Mutating a Minibinder Against a Winged Helix-Turn-Helix Regulator

The starting design was a 65-residue minibinder with three helices, set against a winged helix-turn-helix transcriptional regulator from Micrococcales, or possibly one domain of it. All structures and effects described here came from computation, not from experiment.

Target sequence: MRKAVAKTIDSCTLEVAMAVLGGIWKLTILKHLLAETRRFGELGRLMPNITPRMLSRQLRELEEDGIVVRKVYHQVPPKVEYSVSGFARTLAPLVSDIERWGESYRTEFAAEPETGPGADPETGPAADPRTTLGTAPPAPGTAAEPAPETSKESKADKID

Starting binder: SNIVEELIRLLAEYLGIDPDDALGYVYEYLGDDDDDDITDNDLIYAIFKIYEEYEELRERLERRQ

Here is the predicted structure of the unmutated complex.
Amino acid sequence: MRKAVAKTIDSCTLEVAMAVLGGIWKLTILKHLLAETRRFGELGRLMPNITPRMLSRQLRELEEDGIVVRKVYHQVPPKVEYSVSGFARTLAPLVSDIERWGESYRTEFAAEPETGPGADPETGPAADPRTTLGTAPPAPGTAAEPAPETSKESKADKID
Amino acid sequence: SNIVEELIRLLAEYLGIDPDDALGYVYEYLGDDDDDDITDNDLIYAIFKIYEEYEELRERLERRQ
């Protein structure tokens, strides 16, 4: 594990988690590696906004922290693959939940108007006005995600 | 910049290294010192050093047969 992580080991466990997984790149790398073992070039194509230098640095940190396994095939030509460690497979539900929370945040603050009332399915008489199950407050993720045509087009259309 | 990275991909193809992965190999060779300036010459030097390691591996595999 990196020294930065080791220094947090006796701290609040949330601080430990952020030391290992924090930043804007590592959880997205993990999302792609949880889905499939990948080569460096594949990750770069899946994440066009990260530079190759930064991607290499992120992968090295994740490997050093025991989250990612780097596998070198001693063949001609050489091949290197990245995968999640056995321990890191436990992150799959967390990565999924963080991504869903991020989608809810974007929907709440992007002010998309297509979530009008006509979206209620089976809108029997009440149009589902009772969104609470029992007496508990509503769950936080209330915004419906629009179709994923809203890819972040910034830098996605790098032409020539 | 992107031009140097494309040159590395082309040099990798010429040297028989997978061009999709060449930048990963280069940056792994150069290391993770975030205070160092990585120059274009460093990048080019790294791809040729990777080629040398590749040739040593090829020779070793041929001797095992």

The binder's second helix lay across an arginine-rich surface. Its Asp20, Asp21 and Glu28 formed salt bridges among the target's Arg39, Arg45 and Arg60, while its Leu23 and Tyr27 rested on the target's Pro52. The third helix met a target loop running from His74 to Pro78. Each new design was made by mutating the best binder so far, called the working design, and was compared with it.

Design 1 changed Arg58 to Lys and was predicted to bind about as well as the start. Both side chains are long and positive, and both lay against the target's Val76 from the third helix. The starting design stayed in place.

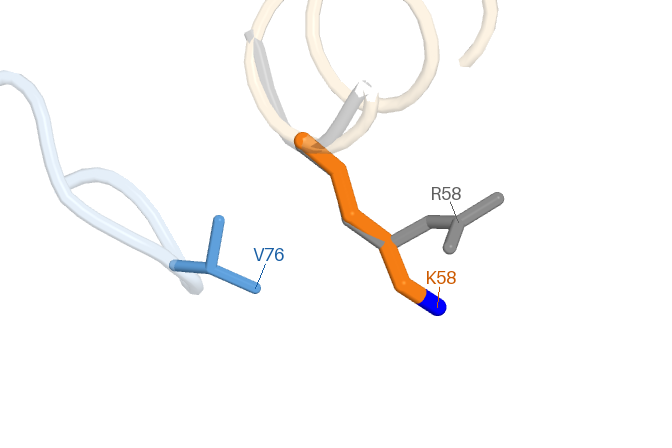
Arg58 to Lys beside the target's Val76, with the old side chain in gray, the new one in orange and target residues in blue. Here and below, any dashes link polar atoms that lie close in one sampled model; a bond that most other predictions lack is treated as absent in the text.

Design 2 combined Leu15 to Met, Glu28 to Thr and Tyr54 to Phe, and it came out ahead in the prediction. Position 15, in the first helix, had no stable contact before or after. Position 28 gave up its salt bridge with the target's Arg60 and only grazed Ser56 and Arg70. Tyr54 had covered the target's Val76, Pro77 and Pro78, whereas Phe kept just Pro78, which the binder's Leu57 now also reached. These contacts did not explain the gain, and no single mutation could be credited. This became the working design.

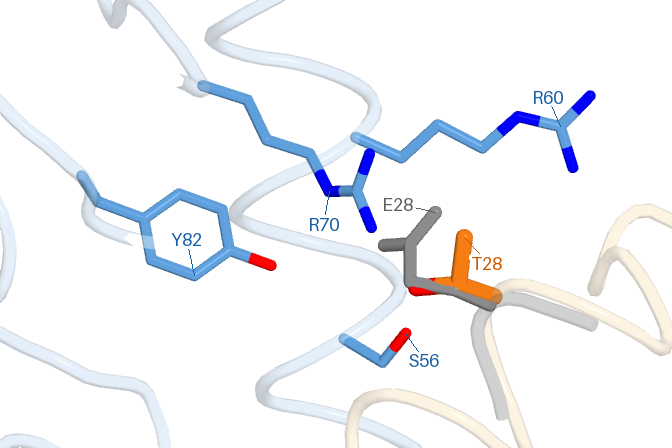
Glu28 to Thr, with the target's Ser56, Arg60, Arg70 and Tyr82.

In design 3, Asn2 to Ala was predicted to be harmless but no help. Neither residue, at the start of the first helix, held on to the target. The pose nevertheless shifted: the binder's Asp18 traded the target's Arg39 for Arg45, and its Met15 and Ile17 replaced Leu57 on the target's Pro78. The mutation was not kept.

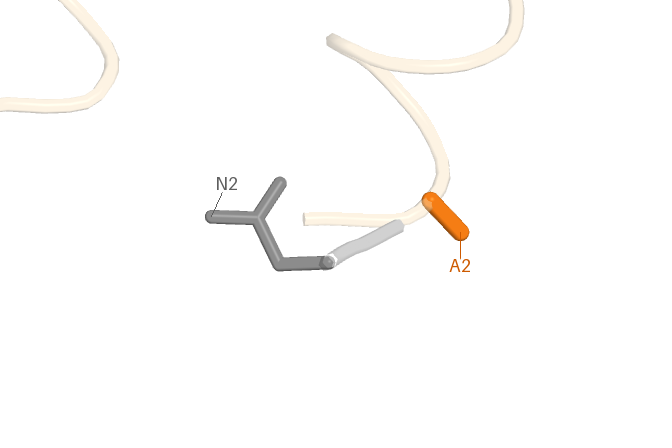
Asn2 to Ala, with the old binder laid onto the new pose and no target residue near enough to draw.

Glu5 to Asn, Asp34 to Asn and Leu61 to Phe, together in design 4, were expected to reduce affinity. Glu5 had only brushed the target's Pro52, and Asn lost even that, while loop position 34 stayed unengaged. In the third helix, Leu61 had lain against the target's Gln75, but Phe found no lasting partner. That loss may have mattered, as may removing negative charge from a binder facing so many arginines. The set was dropped.

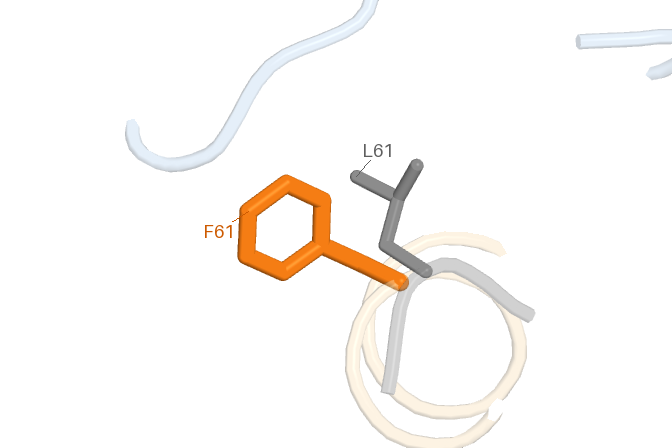
Leu61 to Phe, with the old binder laid onto the new pose and no target residue within drawing range.

Design 5, with Gly24 to Met, Tyr27 to Gln and Asp35 to Trp, was predicted to bind far worse and was discarded. No reliable placement was found for it, so only the old contacts offered clues. Gly24 had sat close to the target's Phe40 and Ser56, where Met might not fit. Tyr27 had covered the target's Pro52 and Arg53, and Asp35 had just reached that arginine from a loop. Crowding, lost packing or lost charge could each have contributed.

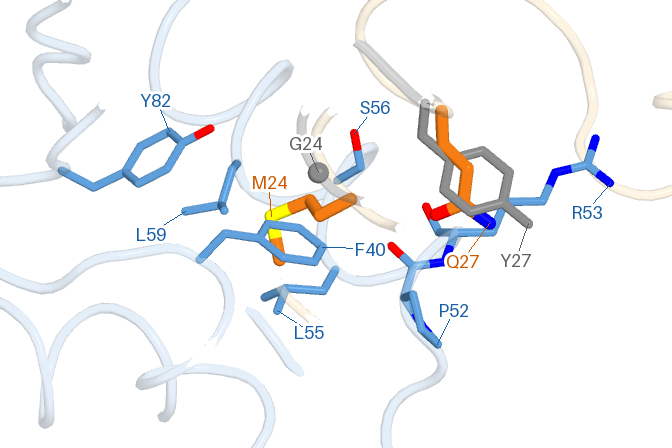
Tyr27 to Gln and Gly24 to Met, laid onto the earlier pose, with target residues including Phe40, Pro52, Arg53 and Ser56.

Design 6 returned Phe54 to Tyr and came out level in the prediction. In a shifted pose, Tyr touched the target's Val76 as well as Pro78. Either aromatic ring apparently suited this nonpolar loop, so removing the hydroxyl was unlikely to explain design 2 by itself. Phe stayed.

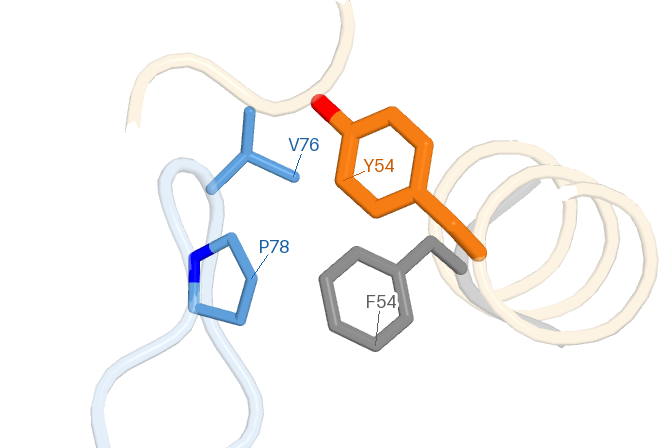
Phe54 to Tyr near the target's Val76 and Pro78, with the old binder laid onto the new pose.

Design 7 carried Asp32 to Ser, Asp35 to Trp and Ile38 to Phe, and it fell far behind in the prediction. All lay in the loop after the second helix, and the variant had no dependable pose. In the working design, which was retained, Asp32 formed salt bridges with the target's Arg53 and Arg57, Ile38 leaned on Arg53, and Asp35 skimmed it. Removing acids and adding bulk plausibly spoiled the match to this positive patch. Trp35 was shared with design 5 but was never tested alone.

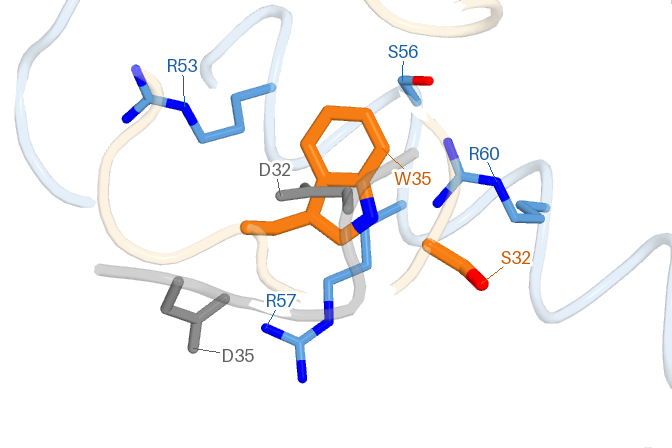
Asp32 to Ser and Asp35 to Trp, with the target's Arg53, Ser56, Arg57 and Arg60.

Tyr27 to Ser, Asp34 to Trp and Phe54 to Leu made up design 8, which was expected to reduce affinity greatly. Its position on the target could not be modelled with confidence. The mutations removed the rings that had rested on the target's Pro52 and Pro78, and put a bulky residue at an acidic loop position with no stable contact. Proline packs well against aromatic rings, so their loss was a possible cause. None was kept.

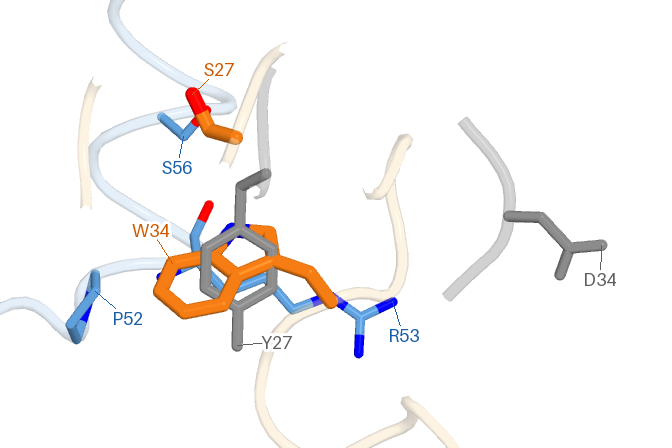
Asp34 to Trp and Tyr27 to Ser, laid onto the earlier pose, with the target's Pro52, Arg53 and Ser56.

Design 9 brought together Asp20 to Asn, Tyr27 to Val and Ile38 to Tyr, and was predicted to bind about equally well. Asn20 stayed against the target's Gly41 but lost the backbone hydrogen bond to it and the salt bridge with Arg45. In the shifted pose, Val27 kept the target's Pro52 and Arg53 and added Phe40, Ser56 and Pro129. Tyr38 remained on the target's Arg53, and its backbone hydrogen-bonded to Arg130. Position 27 thus seemed to need nonpolar surface more than a ring, although the mutations may have offset one another. The working design stood.

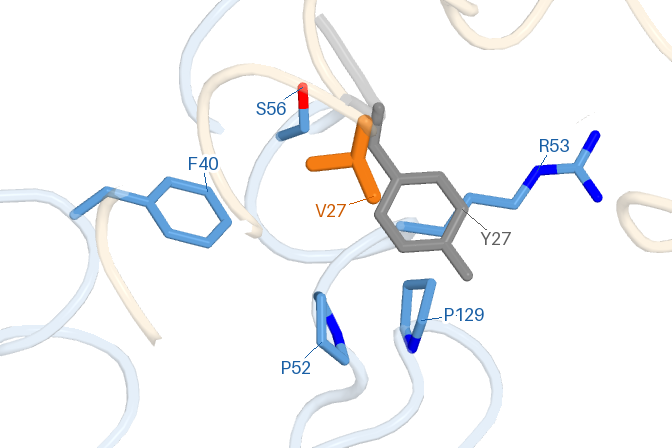
Tyr27 to Val with the target's Phe40, Pro52, Arg53, Ser56 and Pro129, the old binder laid onto the new pose.

Leu61 to Ser, alone in design 10, was predicted to be harmful and was rejected. Leu had rested on the target's Gln75, whereas the short, polar Ser only grazed Val76. The pose moved, and the binder's Asp32 lost its salt bridge with the target's Arg57. Leucine's nonpolar reach probably helped seat the end of the third helix, which would also fit the lost contact in design 4.

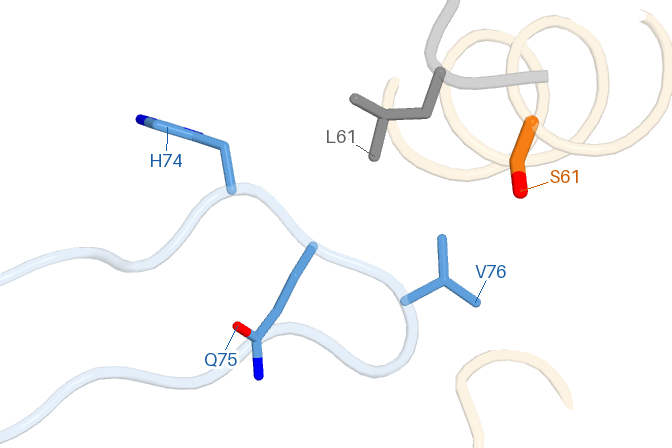
Leu61 to Ser, with the target's His74, Gln75 and Val76.

Design 11 changed Leu23 to Phe and was predicted to bind much worse. From the second helix, Leu had fitted against the target's Pro52, but Phe made only glancing contact with it and with Phe40. The binder shifted, and its Asp32 again parted from the target's Arg57. Since both side chains are hydrophobic, the larger, rigid ring was probably the wrong shape for this spot. Leu stayed.

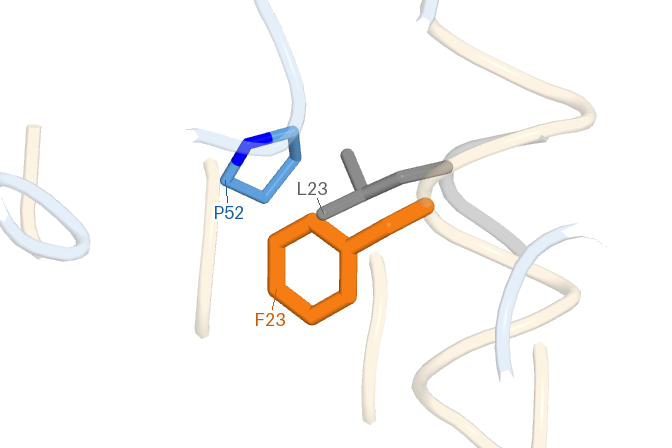
Leu23 to Phe beside the target's Pro52, with the old binder laid onto the new pose.

Design 12 tried Arg58 to Lys again, now on top of the mutations from design 2, and it was expected to enhance affinity. Lys had less contact with the target's Val76 than Arg had. The binder's Met15 and Ile17 took over from Leu57 on the target's Pro78, and its Asp18 moved from Arg39 to Arg45. Design 3 had shown the same rearrangement without benefit, so the contacts left the gain unexplained. Comparison with design 1 suggested that the effect depended on the rest of the binder. This became the working design.

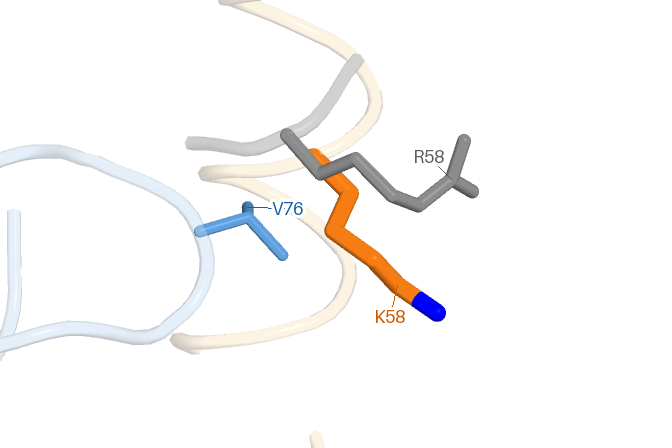
Arg58 to Lys near the target's Val76, with the old binder laid onto the new pose.

In design 13, Asp34 to Ser was predicted to be neutral. The backbone of this previously unengaged loop residue gained hydrogen bonds to the target's Arg53 and Arg57, while the backbone of the binder's Thr28 lost the one it had been making to Arg60. The charge at position 34 appeared dispensable, but the mutation was not carried forward.

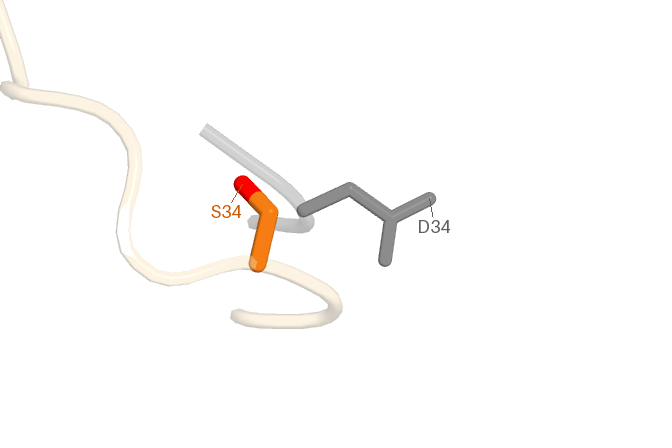
Asp34 to Ser, with the old binder laid onto the new pose and no target residue close enough to show.

Design 14, with Thr28 to Glu, Glu53 to Gln and Leu61 to Val, came out behind in the prediction and was set aside. In a shifted pose, Glu28 lay against the target's Arg70 and Ala156, losing Thr's hydrogen bond to Arg60 without regaining the original salt bridge. The binder's position 53, previously free, brushed the target's Lys158 and Ile159. Val61 met the target's Val76 instead of Gln75. Shortening residue 61 may again have been costly, but its effect was not isolated.

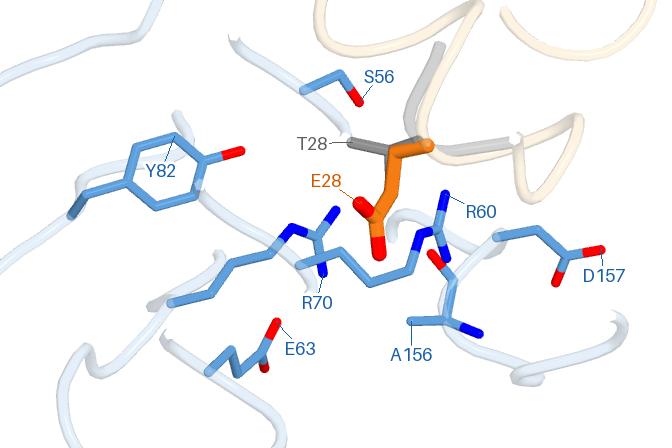
Thr28 to Glu, with target residues including Ser56, Arg60, Arg70 and Ala156.

Asp20 to Leu, Gly31 to Ala and Leu61 to Ile, in design 15, were together predicted to be harmful. Leu20 kept contact with the target's Gly41 but could not form the salt bridge with Arg45. Ala31, in the loop, lay more fully against the target's Arg60 than Gly had, and Ile61 still met Gln75. Design 9 had tolerated losing that salt bridge, so the trouble may have been a hydrophobic group beside the arginine, or either of the other mutations. The set was not adopted.

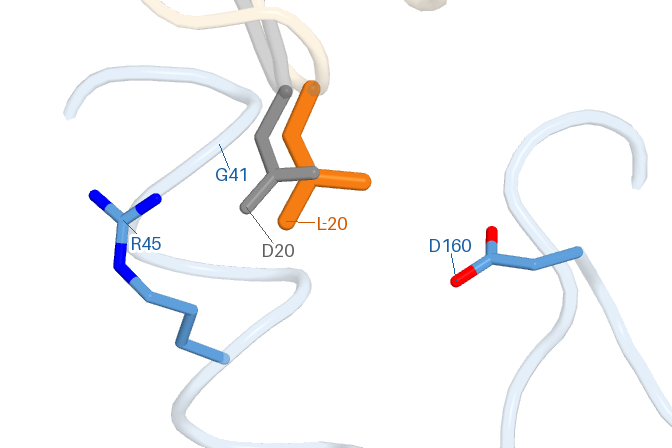
Asp20 to Leu, with the target's Gly41, Arg45 and Asp160.

Design 16 lengthened Asp21 to Glu and was expected to reduce affinity sharply. Near the start of the second helix, Asp had formed a salt bridge with the target's Arg39 and a hydrogen bond to the backbone of Gly41. Glu still touched Arg39 and bonded to the backbones of Phe40 and Gly41, but the salt bridge was gone, as was the one between the binder's Asp18 and the target's Arg45. With the charge unchanged, the extra methylene probably misplaced the carboxylate. Asp stayed.

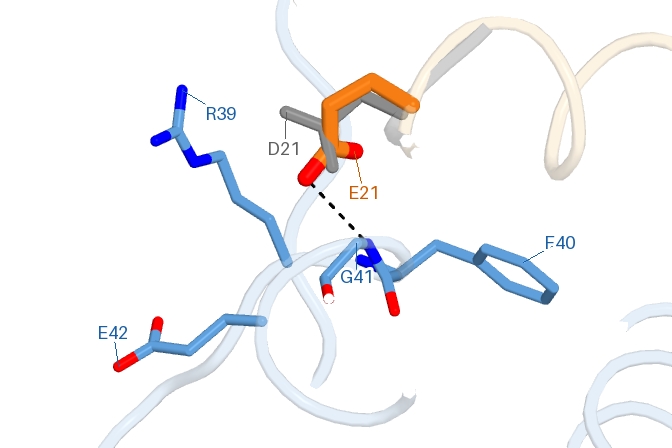
Asp21 to Glu, with the target's Arg39, Phe40, Gly41 and Glu42.

The best binder overall was design 12, carrying Leu15 to Met, Glu28 to Thr, Tyr54 to Phe and Arg58 to Lys. It was predicted to bind far better than the start, with a confidently modelled interface.

Final binder: SNIVEELIRLLAEYMGIDPDDALGYVYTYLGDDDDDDITDNDLIYAIFKIYEEFEELKERLERRQ

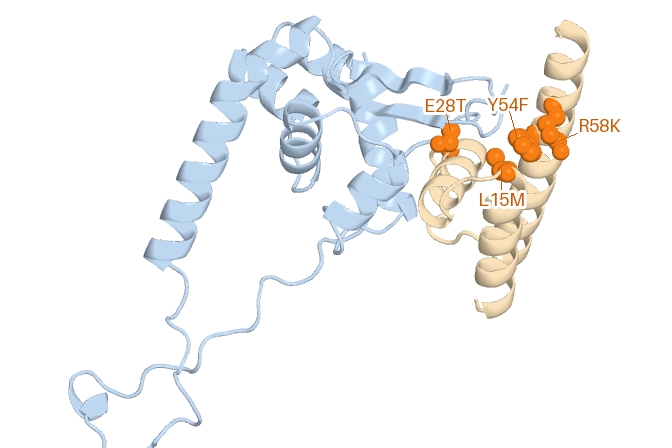
The final complex, with the target in pale blue, the binder in pale orange and the mutated side chains as orange spheres.

For this target, the predictions favored well-placed acids around close-fitting nonpolar side chains. The clearest preferences, each from a single mutation, were the binder's Asp21 at the target's Arg39 and Gly41, Leu23 on Pro52, and Leu61 on Gln75. The binder's Asp18 and Asp20 paired with the target's Arg45, and its acidic loop around Asp32 faced Arg53, Arg57 and Arg60. Tyr or, with accompanying changes, Val served at binder position 27. The target's Pro78 was covered by the binder's Met15, Ile17 and Tyr25 and by an aromatic residue at 54, either Phe or Tyr. Lys was favored at binder position 58 only once the other retained mutations were present.

The predictions argued against a longer acid at binder position 21, Phe at 23 and a small polar residue at 61. Less certainly, because these changes came in groups, they also argued against Gln or Ser at 27 and against replacing the loop's aspartates with Trp.